# A nanobody against an HPt domain-containing protein, mutation by mutation

The target is an HPt domain-containing protein from *Nonlabens*, and the binder is a nanobody.

Target sequence: MKKMTYDLSQIKNISDNDPDFIKMMVDTFVKEMPVDLERLAAAVVEEDRVNVHRFAHKMKPSLELFGLKSHEHAHNLEIWGKEDIQKDINEDFMILHQELENTLIELKRDF

Starting nanobody: QVQLQESGGGLVQPGGSLRLSCAASGTDIEYSIMGWYRQAPGKERELVASILSDGSTYYAESVEGRFTISRDNVKNTLYLQMNSLKPEDTAMYYCRDILSQSWGQGTQVTVSS

Predicted complex (target, then binder):
Amino acid sequence: MKKMTYDLSQIKNISDNDPDFIKMMVDTFVKEMPVDLERLAAAVVEEDRVNVHRFAHKMKPSLELFGLKSHEHAHNLEIWGKEDIQKDINEDFMILHQELENTLIELKRDF
Amino acid sequence: QVQLQESGGGLVQPGGSLRLSCAASGTDIEYSIMGWYRQAPGKERELVASILSDGSTYYAESVEGRFTISRDNVKNTLYLQMNSLKPEDTAMYYCRDILSQSWGQGTQVTVSS
């Protein structure tokens, strides 16, 4: 594999590289993040600011902990949902969606 | 702002039990990843137990079968039940909200032989 979209260095530091802890963290991420992503996608389509804020806010710490650069796009979505900002958020969502889907594929392959 | 306050430490004889508590505010522990760490003198902090958002639990090999992590989501409080305590369990025990990277102040557990 050439390049990975995730970086587990923070998770490794949490458990002093315990492979069982790392596996458990990965399994939880792979289980929960697709559900959150689907809910966020529906909220973006509906332009539902409350739920865009809610789900982007919920996802952001996990994206950052797994080293995904798209945590910045989750932050932009969170702010758009929280504040009455008039802008097209589809680019932020599409970047987040693409990176997270790639990360899920990579994590399932690697763990 | 996340605040974590541990309690329940103390002095106990080998084979004894203690229950640690960690009261949390500024965070919702139900949706976070919570952990207990310990630090013995001259050693680095080590993860002892963790509970993930879905309720699954992790234990370090040295405490598995003797320690139980749990939480009360209504009281927003994390617990560590420590049974069959050994002198090597002597350490400062810290509560951590892993997602927010927040630490408590610690509570001392001393197991005298």

The structures and the verdicts below all come from computed predictions, not from laboratory measurements of binding.

## Round 1: S56I + Y58L

Counting residues sequentially along the chain, both mutations fell in CDR2 of the nanobody: S56 became isoleucine and Y58 became leucine. Together they were predicted to be strongly damaging, so the starting design remained the current lead.

In that design, Y58 hydrogen-bonded to the target's D18 and lay against D18, F21 and M24. S56 did little more than graze the target's M24. The variant gave no pose reliable enough to read, so its new contacts are unknown. A plausible reason for the loss is that leucine, though greasy enough for F21 and M24, has no polar group to offer D18. Because the mutations came together, S56I may share the blame.

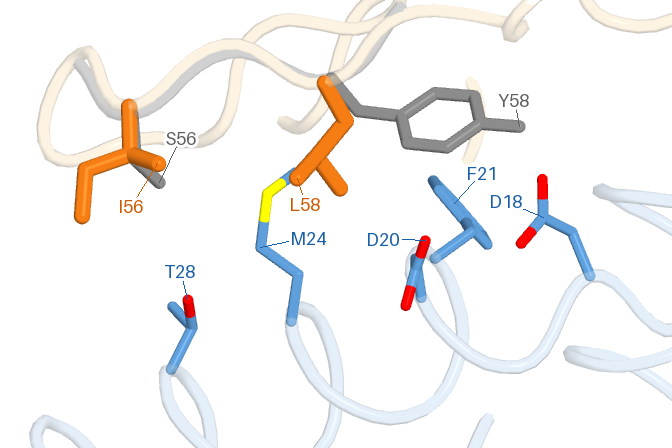
Close-up of S56I and Y58L laid onto the earlier design's pose, with the old side chains in gray, the new ones in orange, and target residues D18, D20, F21, M24 and T28 in blue. These views use one predicted model apiece and draw its polar contacts as dashes; the text goes by what most predictions agree on, which may be fewer bonds.

## Round 2: S100W

This round changed one residue in CDR3, replacing the small, polar S100 with tryptophan. The mutation was computed to be highly favorable, and S100W became the current lead.

S100 had made no lasting contact with the target. W100 lay against the target's H57 and P61, and its neighbor in the nanobody, L99, also came to rest on the target's S62. The likely reason is that a broad aromatic side chain can cover a histidine and a proline that serine is too small to reach.

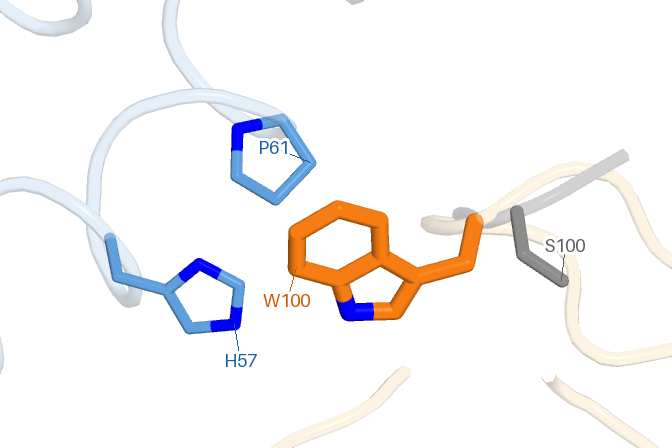
Close-up of S100W, with target residues H57 and P61.

## Round 3: I98W

Also in CDR3, I98 was replaced by tryptophan. Predicted affinity was much lower, and the current lead kept its isoleucine.

I98 had been nestled against the target's I14, one aliphatic side chain against another. With tryptophan there, the model did not settle on a trustworthy pose, so the contacts cannot show what went wrong. Tryptophan is much bulkier than isoleucine, and the simplest inference is that this spot had no room for it.

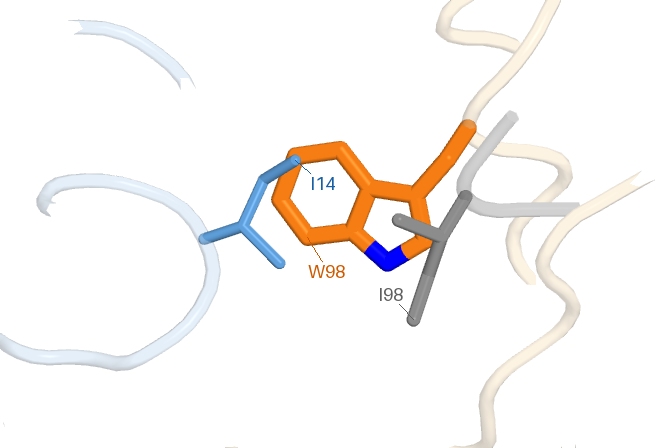
Close-up of I98W, with target residue I14.

## Round 4: D54E + S56Q

Two CDR2 residues were lengthened here: D54 to glutamate, which keeps the negative charge, and S56 to glutamine. The pair was predicted to be strongly deleterious and was not carried forward.

In the current lead, D54 formed a salt bridge with the target's K31 while sitting near the target's E32, which carries the same charge as D54. E54 kept that salt bridge, rested more fully against K31, and was still close to E32. Q56 brushed the target's M24 and T28, where S56 had brushed only M24. Nothing in these contacts accounts for so large a drop, and the two mutations cannot be separated.

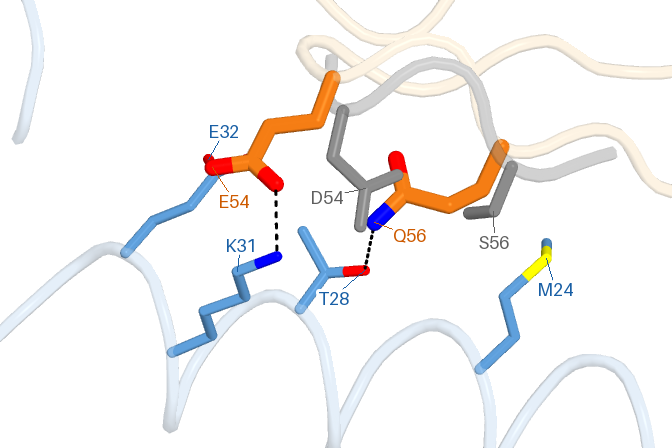
Close-up of D54E and S56Q, with target residues M24, T28, K31 and E32.

## Round 5: Y31D + W100S

In CDR1, Y31 became aspartate; in CDR3, W100 went back to the serine of the starting design. The combination was computed to be highly unfavorable, and the current lead stood.

S100 again made no lasting contact, so the nanobody lost W100's hold on the target's H57 and P61. L99 also came away from the target's P61 and S62. Y31 had not been touching the target steadily, and D31 only skimmed the target's K58 despite their opposite charges. Round 2 showed that having serine instead of tryptophan at position 100 is enough for a large predicted loss, so the effect of Y31D cannot be read from this result.

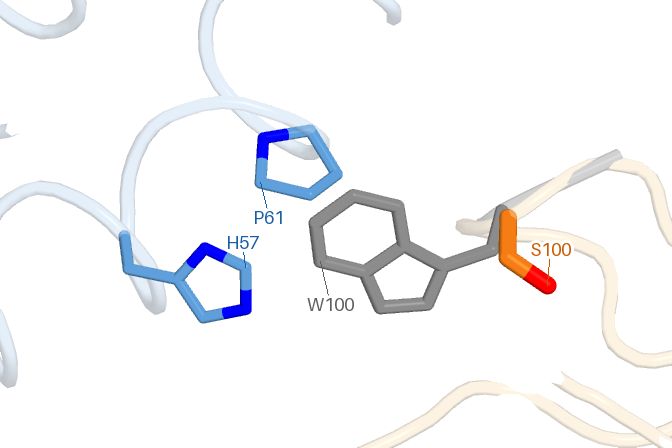
Close-up of W100S, with target residues H57 and P61.

## Round 6: S56P + W100E

This round put proline at position 56 in CDR2 and glutamate at position 100 in CDR3. Predicted affinity fell sharply, and neither mutation was kept.

Before the change, S56 made only slight contact with the target's M24, whereas W100 covered the target's H57 and P61. The variant yielded no dependable pose. Glutamate lacks tryptophan's aromatic surface, which probably hurt, but the proline was never tested apart from it.

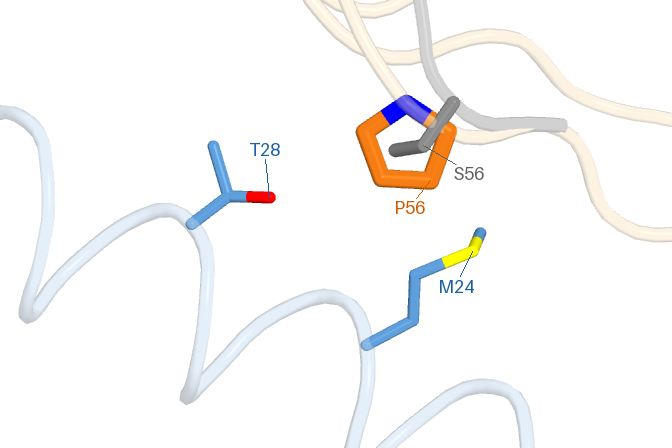
Close-up of S56P laid onto the earlier design's pose, with target residues M24 and T28.

## Round 7: W100R

Here W100 was changed alone, to arginine. The mutation was predicted to be strongly damaging, and tryptophan stayed in the current lead.

R100 still lay against the target's P61 but no longer touched H57. Elsewhere in the nanobody, S50 picked up a contact with the target's F21, while L47 lost one with the target's S15. Arginine is long enough to reach the surface, but it is charged and not aromatic, which may make it a poor substitute beside H57 and P61.

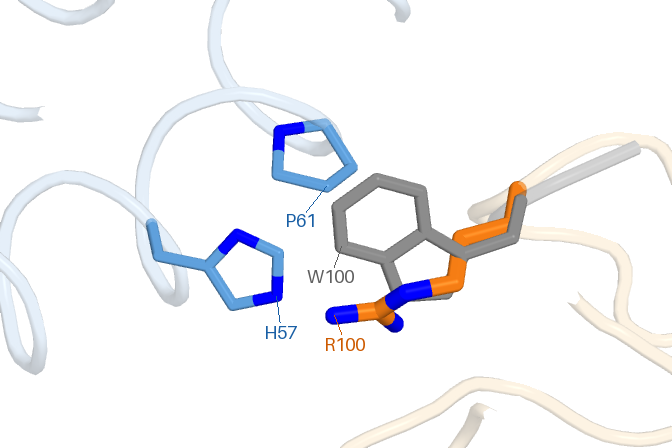
Close-up of W100R, with target residues H57 and P61.

## Round 8: D54Y + L99R

D54 in CDR2 became tyrosine, and L99 in CDR3 became arginine. Together they were computed to be highly unfavorable, and the current lead did not change.

D54 had its salt bridge with the target's K31, and L99 rested on the target's P61 and S62. No reliable pose emerged for the variant. One mutation removed a negative charge facing a lysine, and the other put a positive charge where a greasy side chain had been. Either could have been costly, and this round cannot say which was.

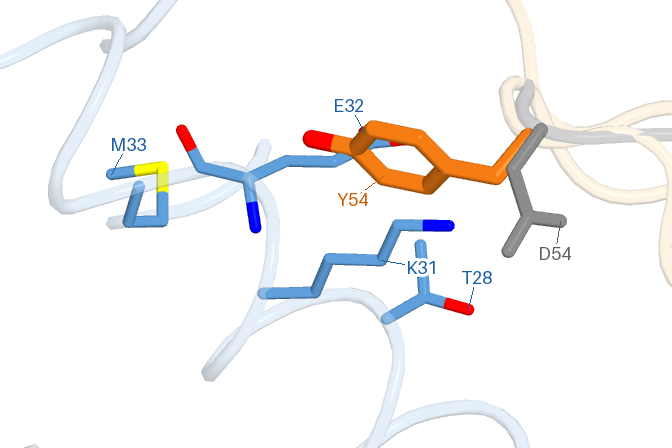
Close-up of D54Y laid onto the earlier design's pose, with target residues T28, K31, E32 and M33.

## Round 9: Y31T + I33Y

Both mutations were in CDR1: Y31 became threonine and I33 became tyrosine. The pair was predicted to be beneficial, a clear gain though not a dramatic one, and it was carried forward as the current lead.

I33 had touched only the target's M25. Y33 reached M25, T28 and L65, and T31 settled against the target's K58, where Y31 had made no steady contact. CDR2 shifted its contacts too. D54 now hydrogen-bonded to the target's T28 and lay against it, its backbone hydrogen-bonded to E32, and its salt bridge with K31 was no longer present. S56 made firmer contact with M24. Tyrosine's larger, mostly nonpolar ring probably suits the surface around M25 and L65, but the gain belongs to the pair.

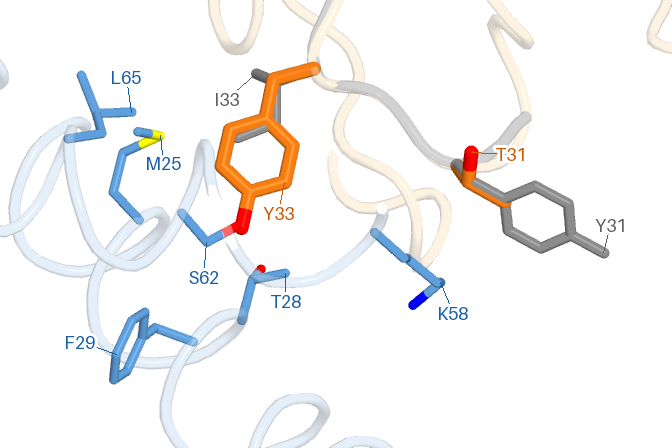
Close-up of Y31T and I33Y, with target residues M25, T28, F29, K58, S62 and L65.

## Round 10: D54Y

The aspartate at position 54 was again replaced by tyrosine, this time alone. Predicted affinity was far lower, so D54 stayed.

Y54 did not lack contacts: it lay against the target's T28, K31 and E32, and Y33 gained a hydrogen bond to E32. In exchange, D54's hydrogen bonds to T28 and E32 disappeared, as did the contacts of T31 with K58, Y33 with L65, and I98 with I14. One reasonable inference is that a bulky, neutral ring cannot replace a small acidic group next to K31, even when it covers more of the target.

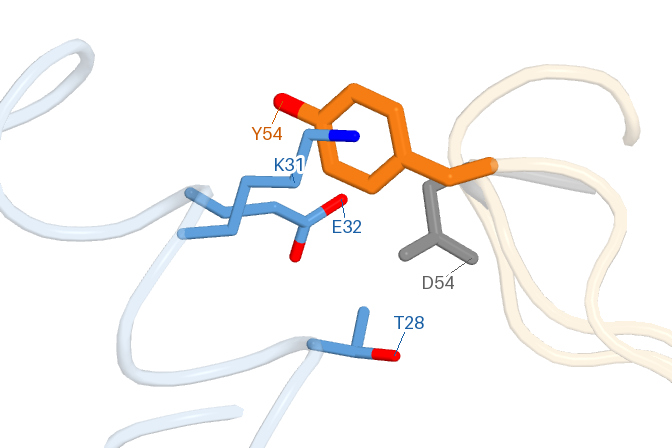
Close-up of D54Y, with target residues T28, K31 and E32.

## Round 11: Y33R

In CDR1, Y33 was changed to arginine. This was predicted to be strongly deleterious, and the current lead kept its tyrosine.

Y33 had been resting on the target's M25, T28 and L65. The arginine variant gave no pose worth interpreting. Still, two of those three neighbors are hydrophobic, and a charged side chain is likely to be a poor match for them.

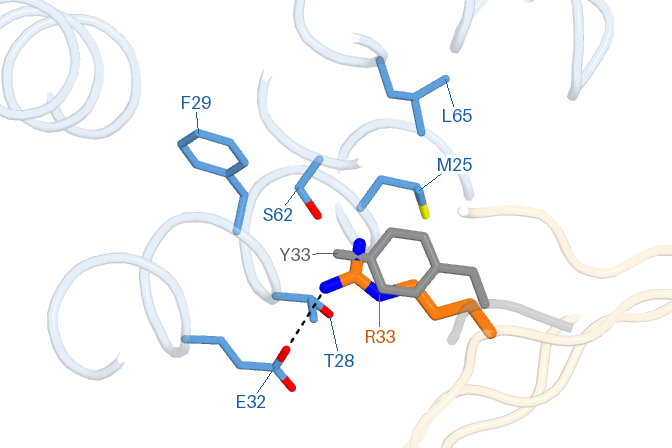
Close-up of Y33R, with target residues M25, T28, F29, E32, S62 and L65.

## Round 12: D54N + W100S

D54 became asparagine, which is close to aspartate in size but uncharged, and W100 became serine. The pair was computed to be highly unfavorable and was dropped.

N54 kept the hydrogen bond to the target's T28 but lost its packing there and the backbone hydrogen bond to E32. S100 made no steady contact, L99 lost the target's P61 and S62, and Y33 lost L65. Losing W100's aromatic surface probably accounts for much of the damage, as the earlier changes at that position suggest. How much D54N added is unclear.

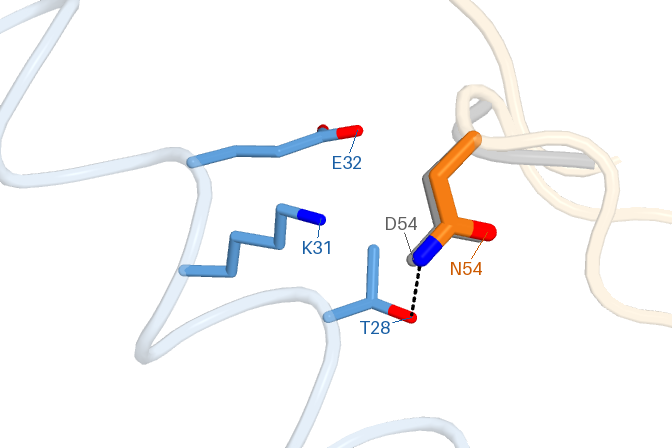
Close-up of D54N, with target residues T28, K31 and E32.

## Round 13: L52T

In CDR2, L52 was replaced by the smaller, more polar threonine. The mutation was predicted to be neutral, and since it brought no improvement, the current lead kept leucine.

L52 had rested on the target's M24, M25 and T28. T52 kept M24 and T28, gave up M25, and gained a hydrogen bond to T28. Around it, Y33 lost its contact with L65, and D54 lost both its hydrogen bond to T28 and its packing there. The new polar contact may have roughly paid for the lost ones.

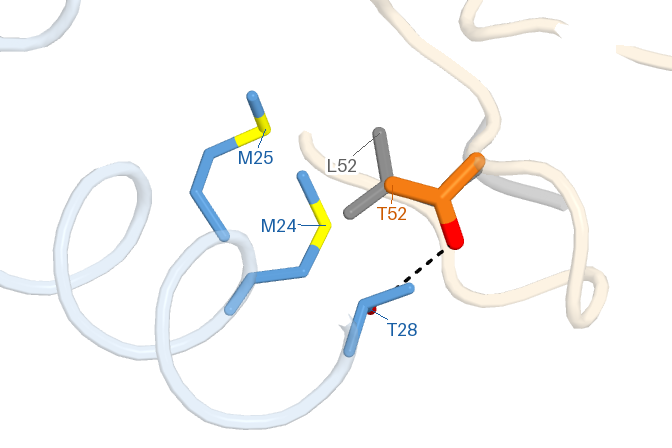
Close-up of L52T, with target residues M24, M25 and T28.

## Round 14: D54W + W100L

Tryptophan went in at position 54 in CDR2, while the tryptophan at position 100 in CDR3 became leucine. Predicted affinity dropped steeply, and the current lead was unchanged.

D54 had been bonded to the target's T28 and E32, and W100 had covered H57 and P61. The variant's pose was too uncertain to interpret. Leucine is hydrophobic but not aromatic, so it may not cover H57 and P61 as tryptophan does. The swap at D54 is an equally possible culprit.

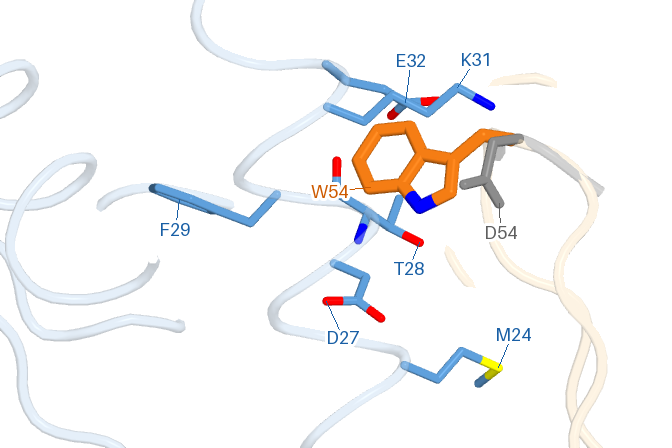
Close-up of D54W laid onto the earlier design's pose, with target residues M24, D27, T28, F29, K31 and E32.

## Round 15: T57I + Y58W

Two adjacent CDR2 residues changed: T57 to isoleucine and Y58 to tryptophan. The pair was computed to be favorable, again by a clear margin, and it became the current lead.

W58 kept Y58's hydrogen bond to the target's D18 and its contacts with D18, F21 and M24, and it also reached S15 and D20. I57, like T57, only skimmed M24. Some contacts were lost: T31 with K58, L47 with S15, and I98 with I14. Tryptophan combines a large aromatic surface with a polar group, which probably suits a patch where hydrophobic F21 and M24 sit beside D18. The contacts point to W58 more than I57, but neither was tested alone.

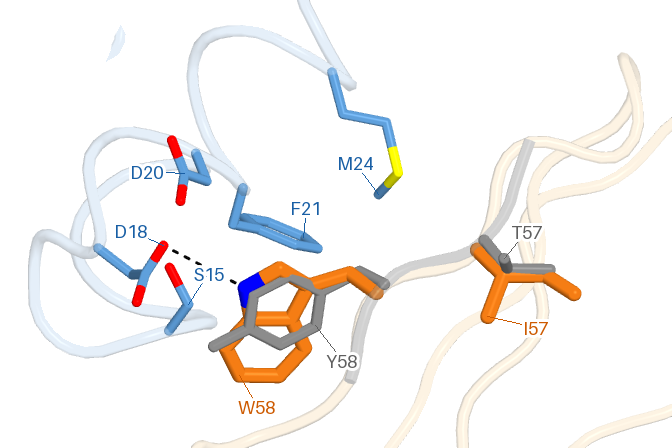
Close-up of T57I and Y58W, with target residues S15, D18, D20, F21 and M24.

## Round 16: S53T + D54N

Both mutations were small changes in CDR2: S53 to threonine and D54 to asparagine. The pair was nonetheless predicted to be strongly damaging, and the current lead held.

T53 kept S53's hydrogen bond to the target's E32. N54 kept the backbone hydrogen bond to E32 but lost both the hydrogen bond to T28 and the packing against it. Losing the negative charge near K31 may have mattered, although S53T cannot be cleared.

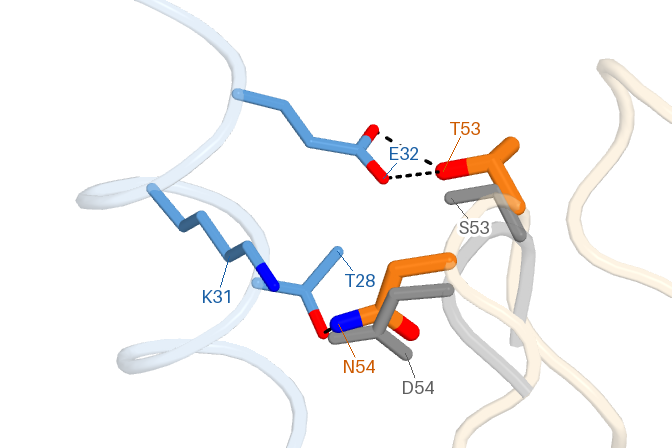
Close-up of S53T and D54N, with target residues T28, K31 and E32.

## Round 17: S53R + W58L

S53 became arginine and W58 became leucine, both in CDR2. The pair was computed to be highly unfavorable and was not adopted.

S53 had hydrogen-bonded to the target's E32, while W58 had spanned S15, D18, D20, F21 and M24 and bonded to D18. No trustworthy pose was found for the variant. As in the first round, leucine could not have supplied the hydrogen bond to D18, a likely part of the problem. The effect of S53R remains unknown.

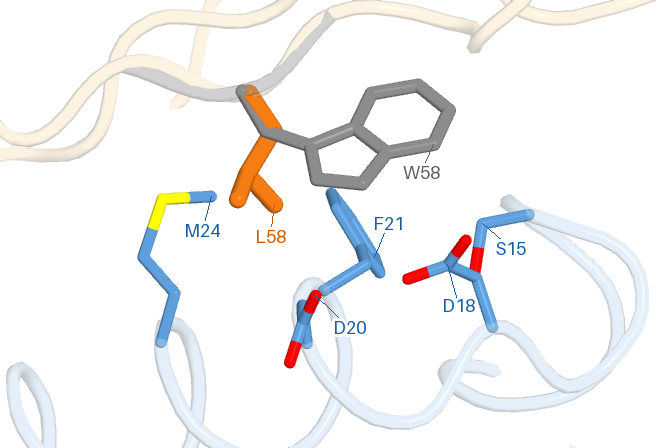
Close-up of W58L laid onto the earlier design's pose, with target residues S15, D18, D20, F21 and M24.

## The final design

The best design overall was the lead from round 15. It carries Y31T + I33Y + T57I + Y58W + S100W, and its predicted affinity is much higher than that of the starting nanobody.

Final nanobody: QVQLQESGGGLVQPGGSLRLSCAASGTDIETSYMGWYRQAPGKERELVASILSDGSIWYAESVEGRFTISRDNVKNTLYLQMNSLKPEDTAMYYCRDILWQSWGQGTQVTVSS

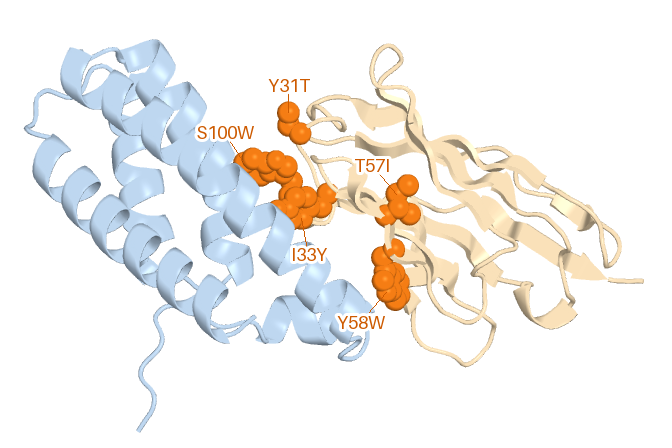
The whole final complex, with the target in pale blue, the nanobody in pale orange, and the side chains that differ from the start shown as orange spheres.

## What this target wants from a binder

The predictions favor a nanobody that sets large aromatic side chains on the target's greasy patches and keeps a small acidic residue near K31.

The clearest case is position 100, which calls for tryptophan against the target's H57 and P61. Serine and arginine were each much worse in direct comparison, and glutamate and leucine also failed, though alongside other mutations. Position 58 favors an aromatic residue that can also hydrogen-bond to D18. Tryptophan did better than tyrosine, with T57I present, and leucine appeared only in losing pairs. At position 33, tyrosine suits the surface formed by M25, T28 and L65, although its gain came together with Y31T. Arginine there is best avoided.

Position 54 is best left as aspartate. Tyrosine was strongly unfavorable on its own, and glutamate, asparagine and tryptophan all appeared in losing pairs. No single contact explains this preference: glutamate kept the salt bridge with K31 and still lost, while L52T cost D54 its contacts with T28 without a predicted penalty.

Position 52 is more forgiving, accepting leucine or threonine. Position 98 should not be filled with tryptophan, yet the contact between I98 and I14 is not essential, since the final design does without it. The changes tried at S53, S56 and L99 lost every time, but always with a partner, so keeping the original residues is the cautious choice, not a proven rule.